The binder covers a largely helical, acid-rich face of a heavy-metal-associated domain-containing protein from Eubacteriales, along with the edge of a neighbouring strand.

The target sequence, possibly a single domain of that protein: MTKYKIKIDGMGCQKCVDNVERAFAGDGRIKQYEVKVGEAIVECDLTKEELKDLIDDAGYDLETVEEIEKM

The starting binder, an antibody Fv: VH: QVQLKQSDAELVKPGASVKISCKASGYTFNSYLMHWVKQKPEQGLDWIGYIGSESGSIKYNEKFKDKVTLTADKSSSTASMHLNSLTSEDSAVYFCKRKEDRLRYWGQGTTLTVSS VL: DILMTQSHKFMSTSVGDRVSITCKASQDLYLPVAWYQQKPGRSPKVLIYSASNRYTGVPDRFTGSGSGTDFTLTISNVQSEDLTDYFCQQTVAPPFTFGVGTKLELK

In silico complex, binder last:
């Protein structure tokens, strides 16, 4: 389980936030998340590569990924 | 700009094993997931799994976990899929695919024919 | 596993017509649905990702719509080259399942 801080390109509004939240909610490997315009905090059992793939499928680009806690 | 080149078609006997490769070319610094897809005539497409190019993290479709082994070699930009204990049910076209910054890349496909 | 159902395996149309291909998910997906075109002997070509985002270079006549469980690929002003196979895929969670496909044929 890892806690990431991520920056997401292409998120311009609350609708984009809702879209990313639903993408996270649809993947059981995502445990906790807090999404804001352009960024998110996420706790998950995913690698950086897997997060990138998930965000790309939601229609956005994962810009940066920072591990802030490993549990 | 990324191109995915897969290995040539294979004709193999039942019970054998085969390795299908997928080499990425073009300019890329990013790590990625290489996905694999099976297509049988008249049955459509089955997602097999993926492997991370740097992490080596793997996810299999449970349908294929005893049939398929995925590997990746970062230094050669090559992902490979090993299929064991081949039967006629494994005859199909196999594709690799990857995504990068909303761009989608598919390999040309590798036809596997399992025949006695 | 999330099942993707394309209810029509075959659809007949004419050049210049408007046709809609449907795909139904077994659970609420919201947006991560892709649409592909595949011509005989070729790799699938992505048309739409995230339900409605047209992929680079895809003609305007291809439109994706829908959310939740019901998704549609609409082809306006059908061209002869459009008479081929179309697949949907959910890209929400592994296994990333496909619909069985819909073949567009000349009426």
């Amino acid at each position: 389980m890892t806690k990431y801080k991520i920056k997401i390109d292409g998120m311009g509004c609350q609708k984009c936030v809702d879209n990313v939240e639903r993408a996270f909610a649809g993947d059981g490997r995502i445990k906790q998340y807090e999404v804001k315009v352009g960024e998110a905090i996420v706790e998950c059992d995913l690698t950086k590569e897997e997060l990138k793939d998930l965000i790309d499928d939601a229609g956005y680009d994962l810009e940066t990924v920072e591990e802030i806690e490993k549990m | 700009q990324v191109q995915l080149k897969q290995s040539d078609a294979e004709l193999v006997k039942p019970g054998a094993s085969v390795k299908i490769s997928c080499k990425a070319s073009g300019y890329t610094f990013n790590s990625y997931l290489m996905h694999w897809v099976k297509q049988k005539p008249e049955q459509g497409l089955d997602w097999i799994g993926y492997i991370g190019s740097e992490s080596g993290s793997i996810k299999y479709n449970e349908k294929f976990k005893d049939k398929v082994t995925l590997t990746a070699d970062k230094s050669s930009s090559t992902a490979s899929m090993h299929l064991n204990s081949l039967t006629s049910e494994d005859s199909a076209v196999y594709f690799c695919k990857r995504k990068e910054d909303r761009l989608r890349y598919w390999g040309q496909g590798t036809t596997l024919t399992v025949s006695s | 596993d999330i099942l993707m159902t394309q209810s029509h395996k075959f659809m007949s149309t004419s050049v210049g017509d408007r046709v809609s291909i449907t795909c139904k998910a077994s659970q609420d997906l919201y947006l991560p649905v892709a649409w592909y075109q595949q011509k005989p002997g070729r790799s699938p070509k992505v048309l739409i990702y995230s339900a409605s985002n047209r992929y680079t270079g895809v003609p305007d006549r291809f439109t994706g719509s829908g959310s939740g469980t019901d998704f549609t690929l609409t082809i306006s002003n059908v061209q002869s080259e459009d008479l081929t196979d179309y697949f949907c895929q959910q890209t929400v969670a592994p296994p990333f399942t496909f619909g069985v496909g819909t073949k567009l044929e000349l009426k």

All structures and binding effects here are model predictions, so experiments could show something different. Binder residues carry H: or L: for the heavy or light chain, and target residues have no prefix. Numbering runs sequentially along each chain. Each mutant is made from, and compared with, the best design so far, called the baseline.

## Mutant 1

H:S53->N leaves predicted binding about the same and is not kept. This CDR-H2 serine hydrogen-bonds to E49 through both backbone and side chain, while asparagine keeps only the backbone bond. Changes elsewhere, including a new salt bridge from H:E100 to K52, may offset the loss.

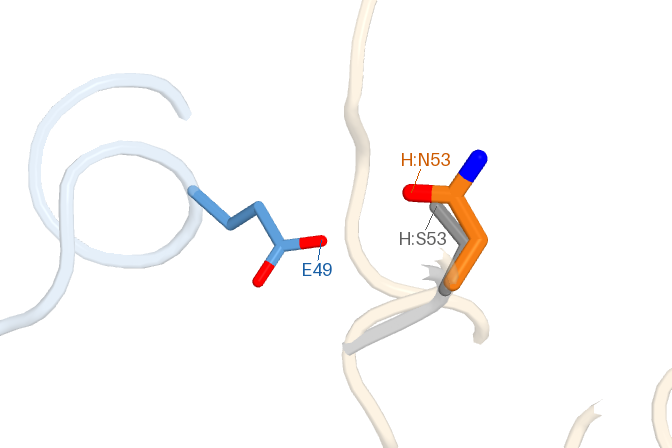
H:S53->N beside E49, with the old side chain gray, the new one orange and target residues blue. Here and below, any dashes link polar atoms that lie close in one sampled model; a bond that most other predictions lack is treated as absent in the text.

## Mutant 2

H:D101->H with L:F96->Y is predicted to strengthen binding. The CDR-H3 aspartate sits close to another negative charge, D61, whereas histidine only brushes D56 and D61. The new CDR-L3 tyrosine just reaches R29, where phenylalanine has no steady contact. Relief of charge repulsion is a plausible reason, though neither edit is tested alone. Both enter the baseline.

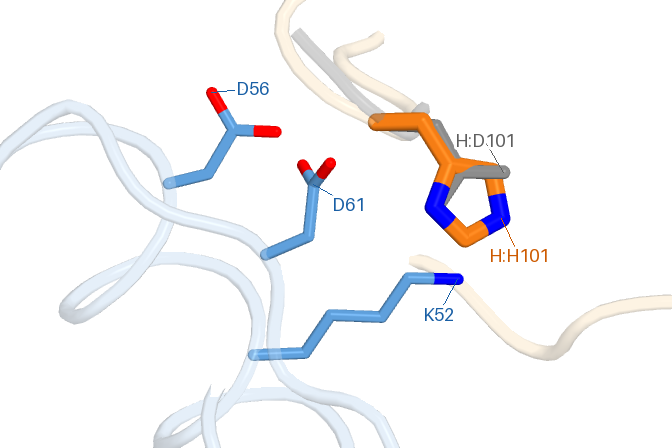
H:D101->H with K52, D56 and D61.

## Mutant 3

H:Y32->H has an essentially neutral predicted effect. The CDR-H1 tyrosine grazes E49, while histidine bonds to it through the backbone, and H:E100 pairs with K52. These added contacts bring no clear benefit, so the baseline stays.

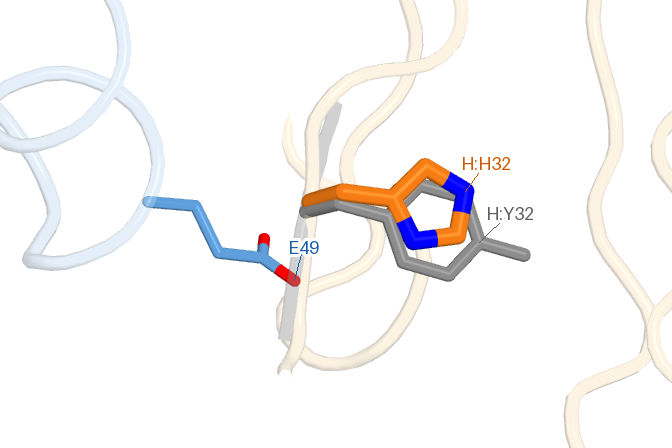
H:Y32->H next to E49.

## Mutant 4

With L:V92->T, predicted binding is stronger, and the edit is carried forward. Both side chains rest against G26 from CDR-L3. Threonine has nearly valine's shape, with a hydroxyl replacing a methyl, but the contacts do not explain the gain.

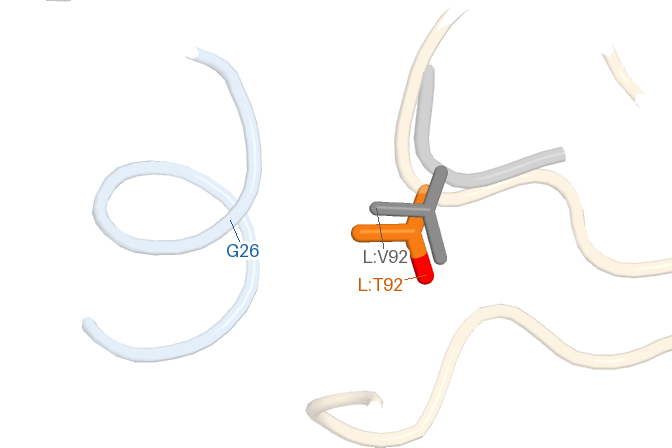
L:V92->T next to G26.

## Mutant 5

Combining H:S31->H and H:Y32->H is predicted to weaken binding greatly, and both are dropped. In the current baseline, the backbone of H:S31 hydrogen-bonds to K52. Histidine trades that bond for packing against K48 and E49, while H:H32 only skims E49, as tyrosine does. The adjacent edits may seat CDR-H1 less favorably.

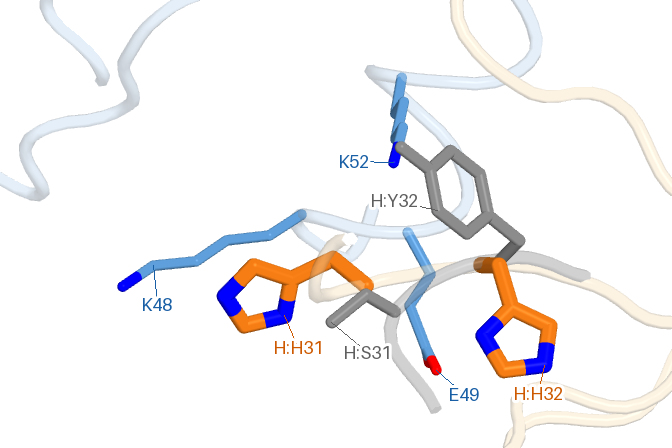
H:S31->H and H:Y32->H with K48, E49 and K52.

## Mutant 6

For H:S31->H alone, the predicted effect is negative. The backbone bond to K52 gives way to glancing contact with E49 and K52, and H:R102 stops packing against Y60. This edit is therefore costly by itself, and serine stays.

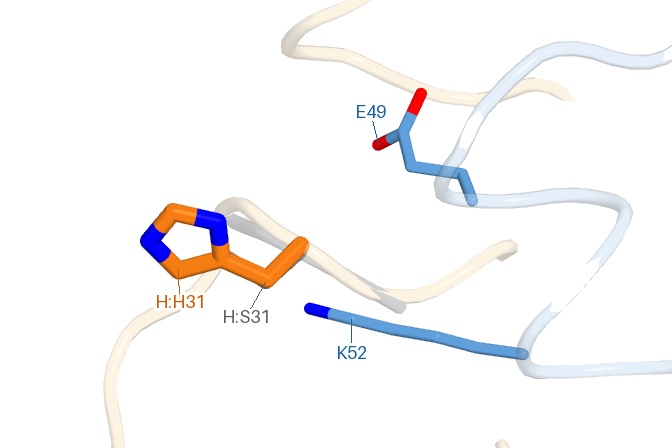
H:S31->H with E49 and K52.

## Mutant 7

Pairing H:S31->H with L:N53->I gives weaker predicted binding. The K52 bond is again missing, and the CDR-L2 isoleucine stays as marginal to G59 as asparagine is. Packing of H:R102 against G59 and Y60, and of L:Y49 against G59, also disappears. Neither edit is kept.

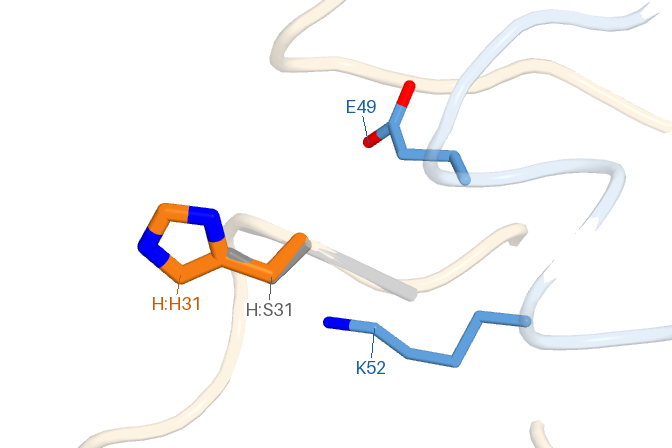
H:S31->H near E49 and K52.

## Mutant 8

H:S31->H plus L:A93->F is predicted to weaken binding, so the baseline holds. Here the K52 bond survives, so its loss cannot explain every setback with this histidine. Phenylalanine loses alanine's faint contact with G26. Elsewhere, L:L31 and H:K99 gain packing, but H:Y50 loses its bond to R29 and H:R102 leaves G59 and Y60.

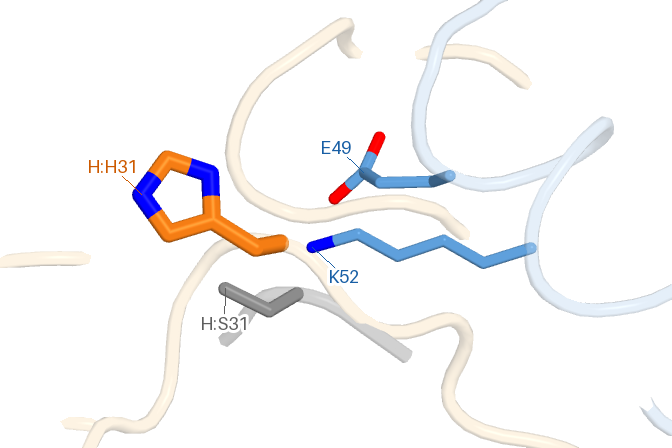
H:S31->H alongside E49 and K52.

## Mutant 9

H:E54->D with H:S57->V makes little difference to predicted binding and is not adopted. Aspartate retains the backbone bond to E49 but brings its own negative charge close to that residue. Valine packs against T47 and E50, which serine hardly reaches. Repulsion and extra packing may cancel.

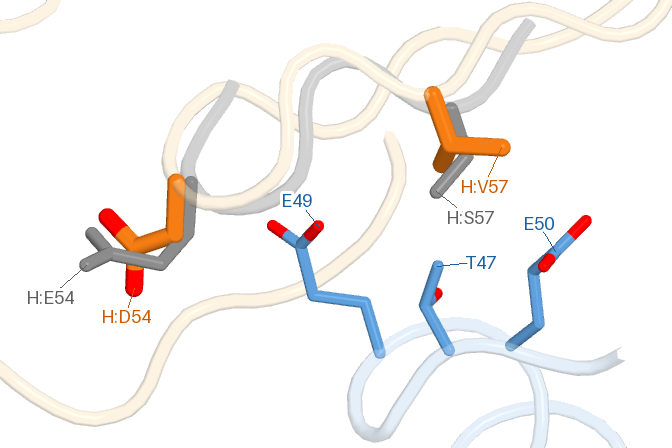
H:E54->D and H:S57->V with T47, E49 and E50.

## Mutant 10

After H:N30->Y and L:T91->S, predicted binding is much weaker, and both are discarded. Tyrosine lies against K52, where asparagine only grazes E49. Serine replaces threonine's packing against D57 with a hydrogen bond. L:S50 gains bonds to the target backbone, yet packing around G59 and Y60 is lost. The new bonds apparently cannot compensate, though the cost cannot be assigned to either edit.

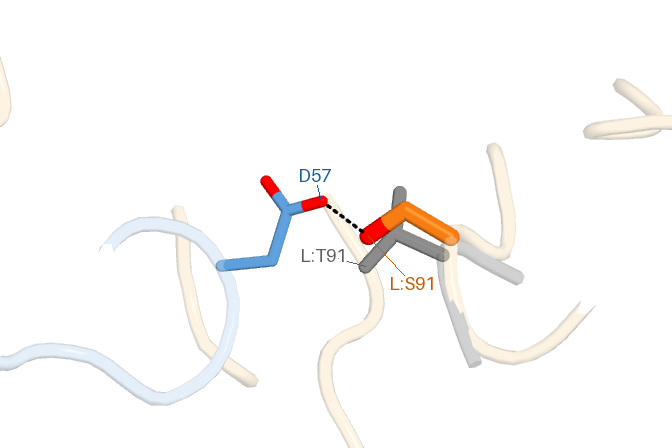
L:T91->S next to D57.

## Mutant 11

H:Y32->H together with L:A51->T has a positive predicted effect, and both join the baseline. Histidine, like tyrosine, only skims E49, and neither residue at the CDR-L2 position contacts the target steadily. Elsewhere, H:S57 bonds to E50, H:K99 packs against D56 and H:E100 pairs with K52, while some light-chain contacts disappear. Since the histidine alone is neutral on an earlier baseline, the threonine or the combination may act indirectly, by adjusting how the loops sit.

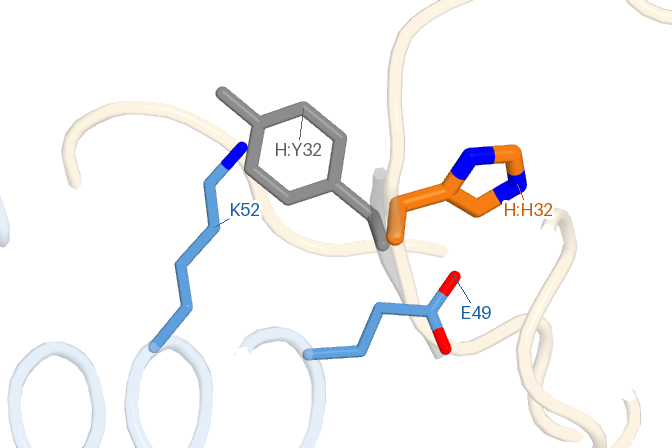
H:Y32->H with E49 and K52.

## Mutant 12

With H:S31->W, predicted binding is roughly unchanged, so serine remains. Tryptophan keeps the backbone bond to K52 and spreads over K48, E49, K52, L62 and V65. However, the side-chain bonds from H:S31 and H:S53 to E49, and from H:S57 to E50, are lost, perhaps balancing that packing. Bulk alone seems not to be histidine's problem at this position.

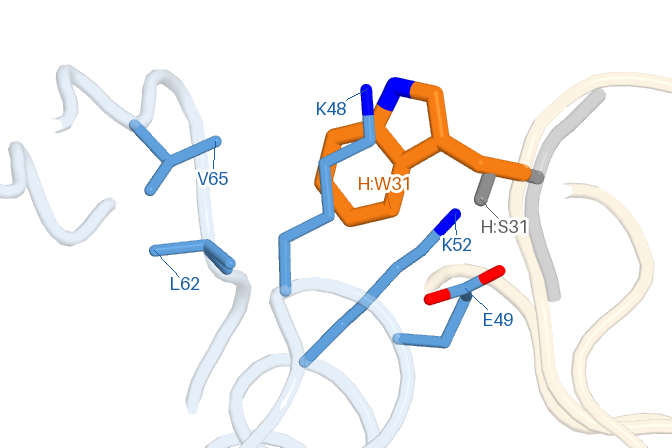
H:S31->W with K48, E49, K52, L62 and V65.

## Mutant 13

H:S55->G with H:R104->F is predicted to weaken binding sharply and is rejected. The serine's backbone and side-chain bonds to E49 vanish, as does the arginine's salt bridge to D56, and neither replacement makes steady contact. H:S57 switches from E50 to T47 and E49. Removing partners for these acids probably explains the drop, although each edit's share is unknown.

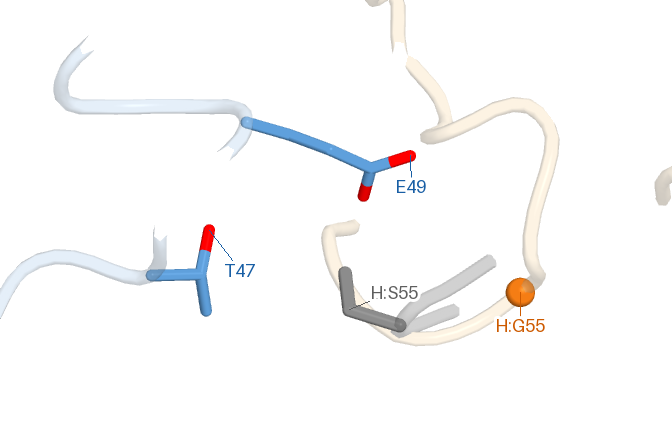
H:S55->G with T47 and E49.

## Mutant 14

For H:L33->H with L:T91->G, the predicted effect is strongly negative, and neither is retained. In the baseline, leucine lies across E49, E50 and D53, while threonine both packs against and bonds to D57. The mutant cannot be placed reliably on the target, so its contacts are unknown. Losing a close fit along this helix is one possible cause.

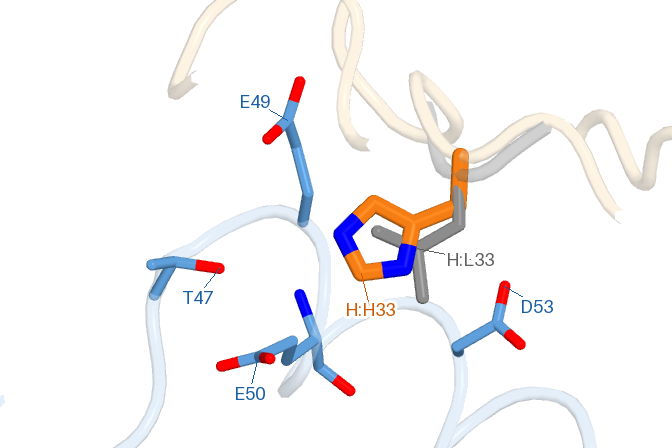
H:L33->H laid onto the earlier design's pose, with T47, E49, E50 and D53.

## Mutant 15

H:S55->R and L:L31->V together make predicted binding far weaker, leaving the baseline in place. Serine bonds to E49, and the CDR-L1 leucine fits against A23, L54, D57 and A58. The mutant's placement is too uncertain to read new contacts. Arginine may fail to match serine's bonding geometry despite its complementary charge, and valine may be too short.

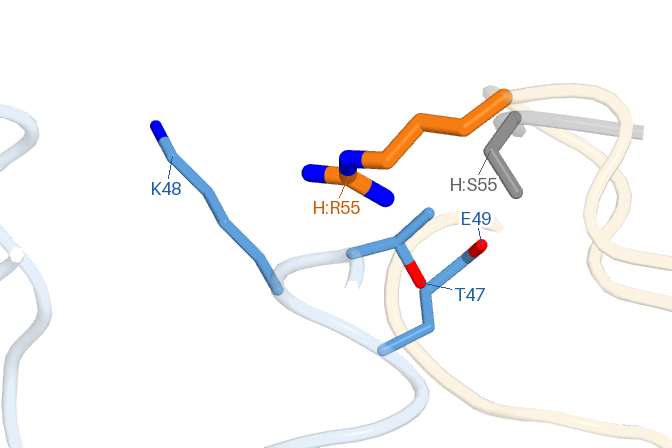
H:S55->R laid onto the earlier design's pose, with T47, K48 and E49.

## Mutant 16

L:Y30->F is predicted to leave binding much as it is, and is not taken up. Tyrosine lies along R22, A23 and G26 and bonds to the G26 backbone, whereas phenylalanine keeps only the G26 packing. The hydroxyl therefore appears dispensable.

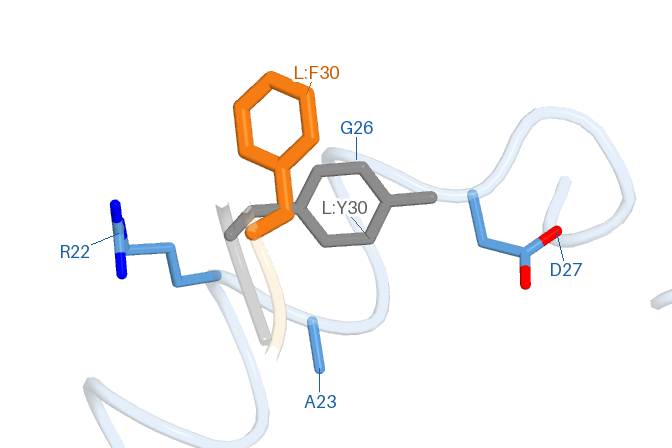
L:Y30->F with R22, A23, G26 and D27.

## Mutant 17

H:S53->F with L:L31->A yields weaker predicted binding and is set aside. Phenylalanine keeps the backbone bond to E49 but has no hydroxyl to offer it. Alanine gives up leucine's contacts with A23, L54, D57 and A58, and the H:E100 salt bridge to K52 also goes. Either edit could contribute, and new packing elsewhere apparently falls short.

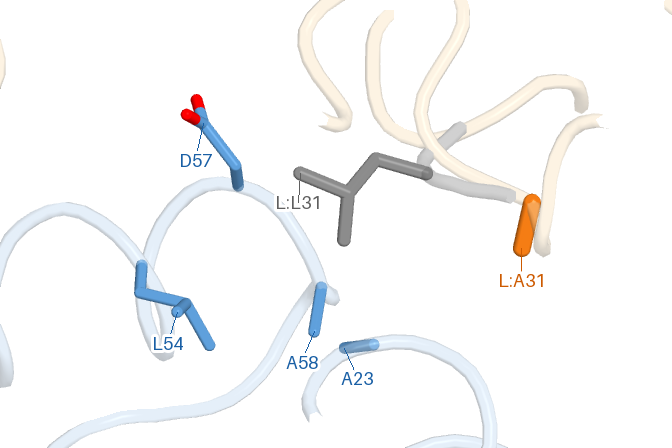
L:L31->A with A23, L54, D57 and A58.

## What the predictions favor

The best design is mutant 11, which carries H:Y32->H, H:D101->H, L:A51->T, L:V92->T and L:F96->Y. Its predicted binding is much stronger than the starting design's, and its interface is modelled with confidence.

Its sequence: VH: QVQLKQSDAELVKPGASVKISCKASGYTFNSHLMHWVKQKPEQGLDWIGYIGSESGSIKYNEKFKDKVTLTADKSSSTASMHLNSLTSEDSAVYFCKRKEHRLRYWGQGTTLTVSS VL: DILMTQSHKFMSTSVGDRVSITCKASQDLYLPVAWYQQKPGRSPKVLIYSTSNRYTGVPDRFTGSGSGTDFTLTISNVQSEDLTDYFCQQTTAPPYTFGVGTKLELK

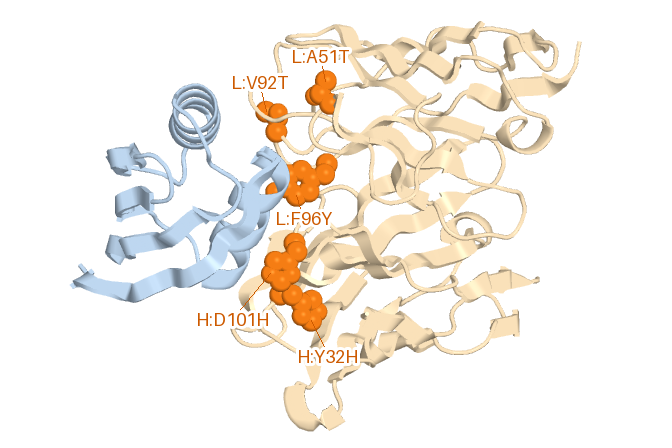
The final complex, with the target pale blue, the binder pale orange and side chains that differ from the start as orange spheres.

The predictions favor a binder that supplies partners for the target's acids. Small hydrogen-bonding side chains at H:S31, H:S53, H:S55 and H:S57 surround E49 and E50, with H:Y50 also bonding to E50 and H:H35 to D53. Positive side chains in CDR-H3 continue the pattern: H:K99 pairs with D53 and D57, H:R104 with D56, and H:R102 with D61. The packing of H:R102 along G59 and Y60 is missing in several mutants with weaker predicted binding.

The favored designs also keep leucines at H:L33 and L:L31 for packing, and threonine at L:T91 against D57, although the evidence comes from paired edits. Either tyrosine or phenylalanine serves at L:Y30.

The predictions argue against histidine in place of H:S31 and, less directly, against an acid beside D61, removing partners of E49 and D56, or shortening the packing residues. Extra contact alone does not reliably improve predicted binding, while modest edits at the margins can help when the central contacts stay intact.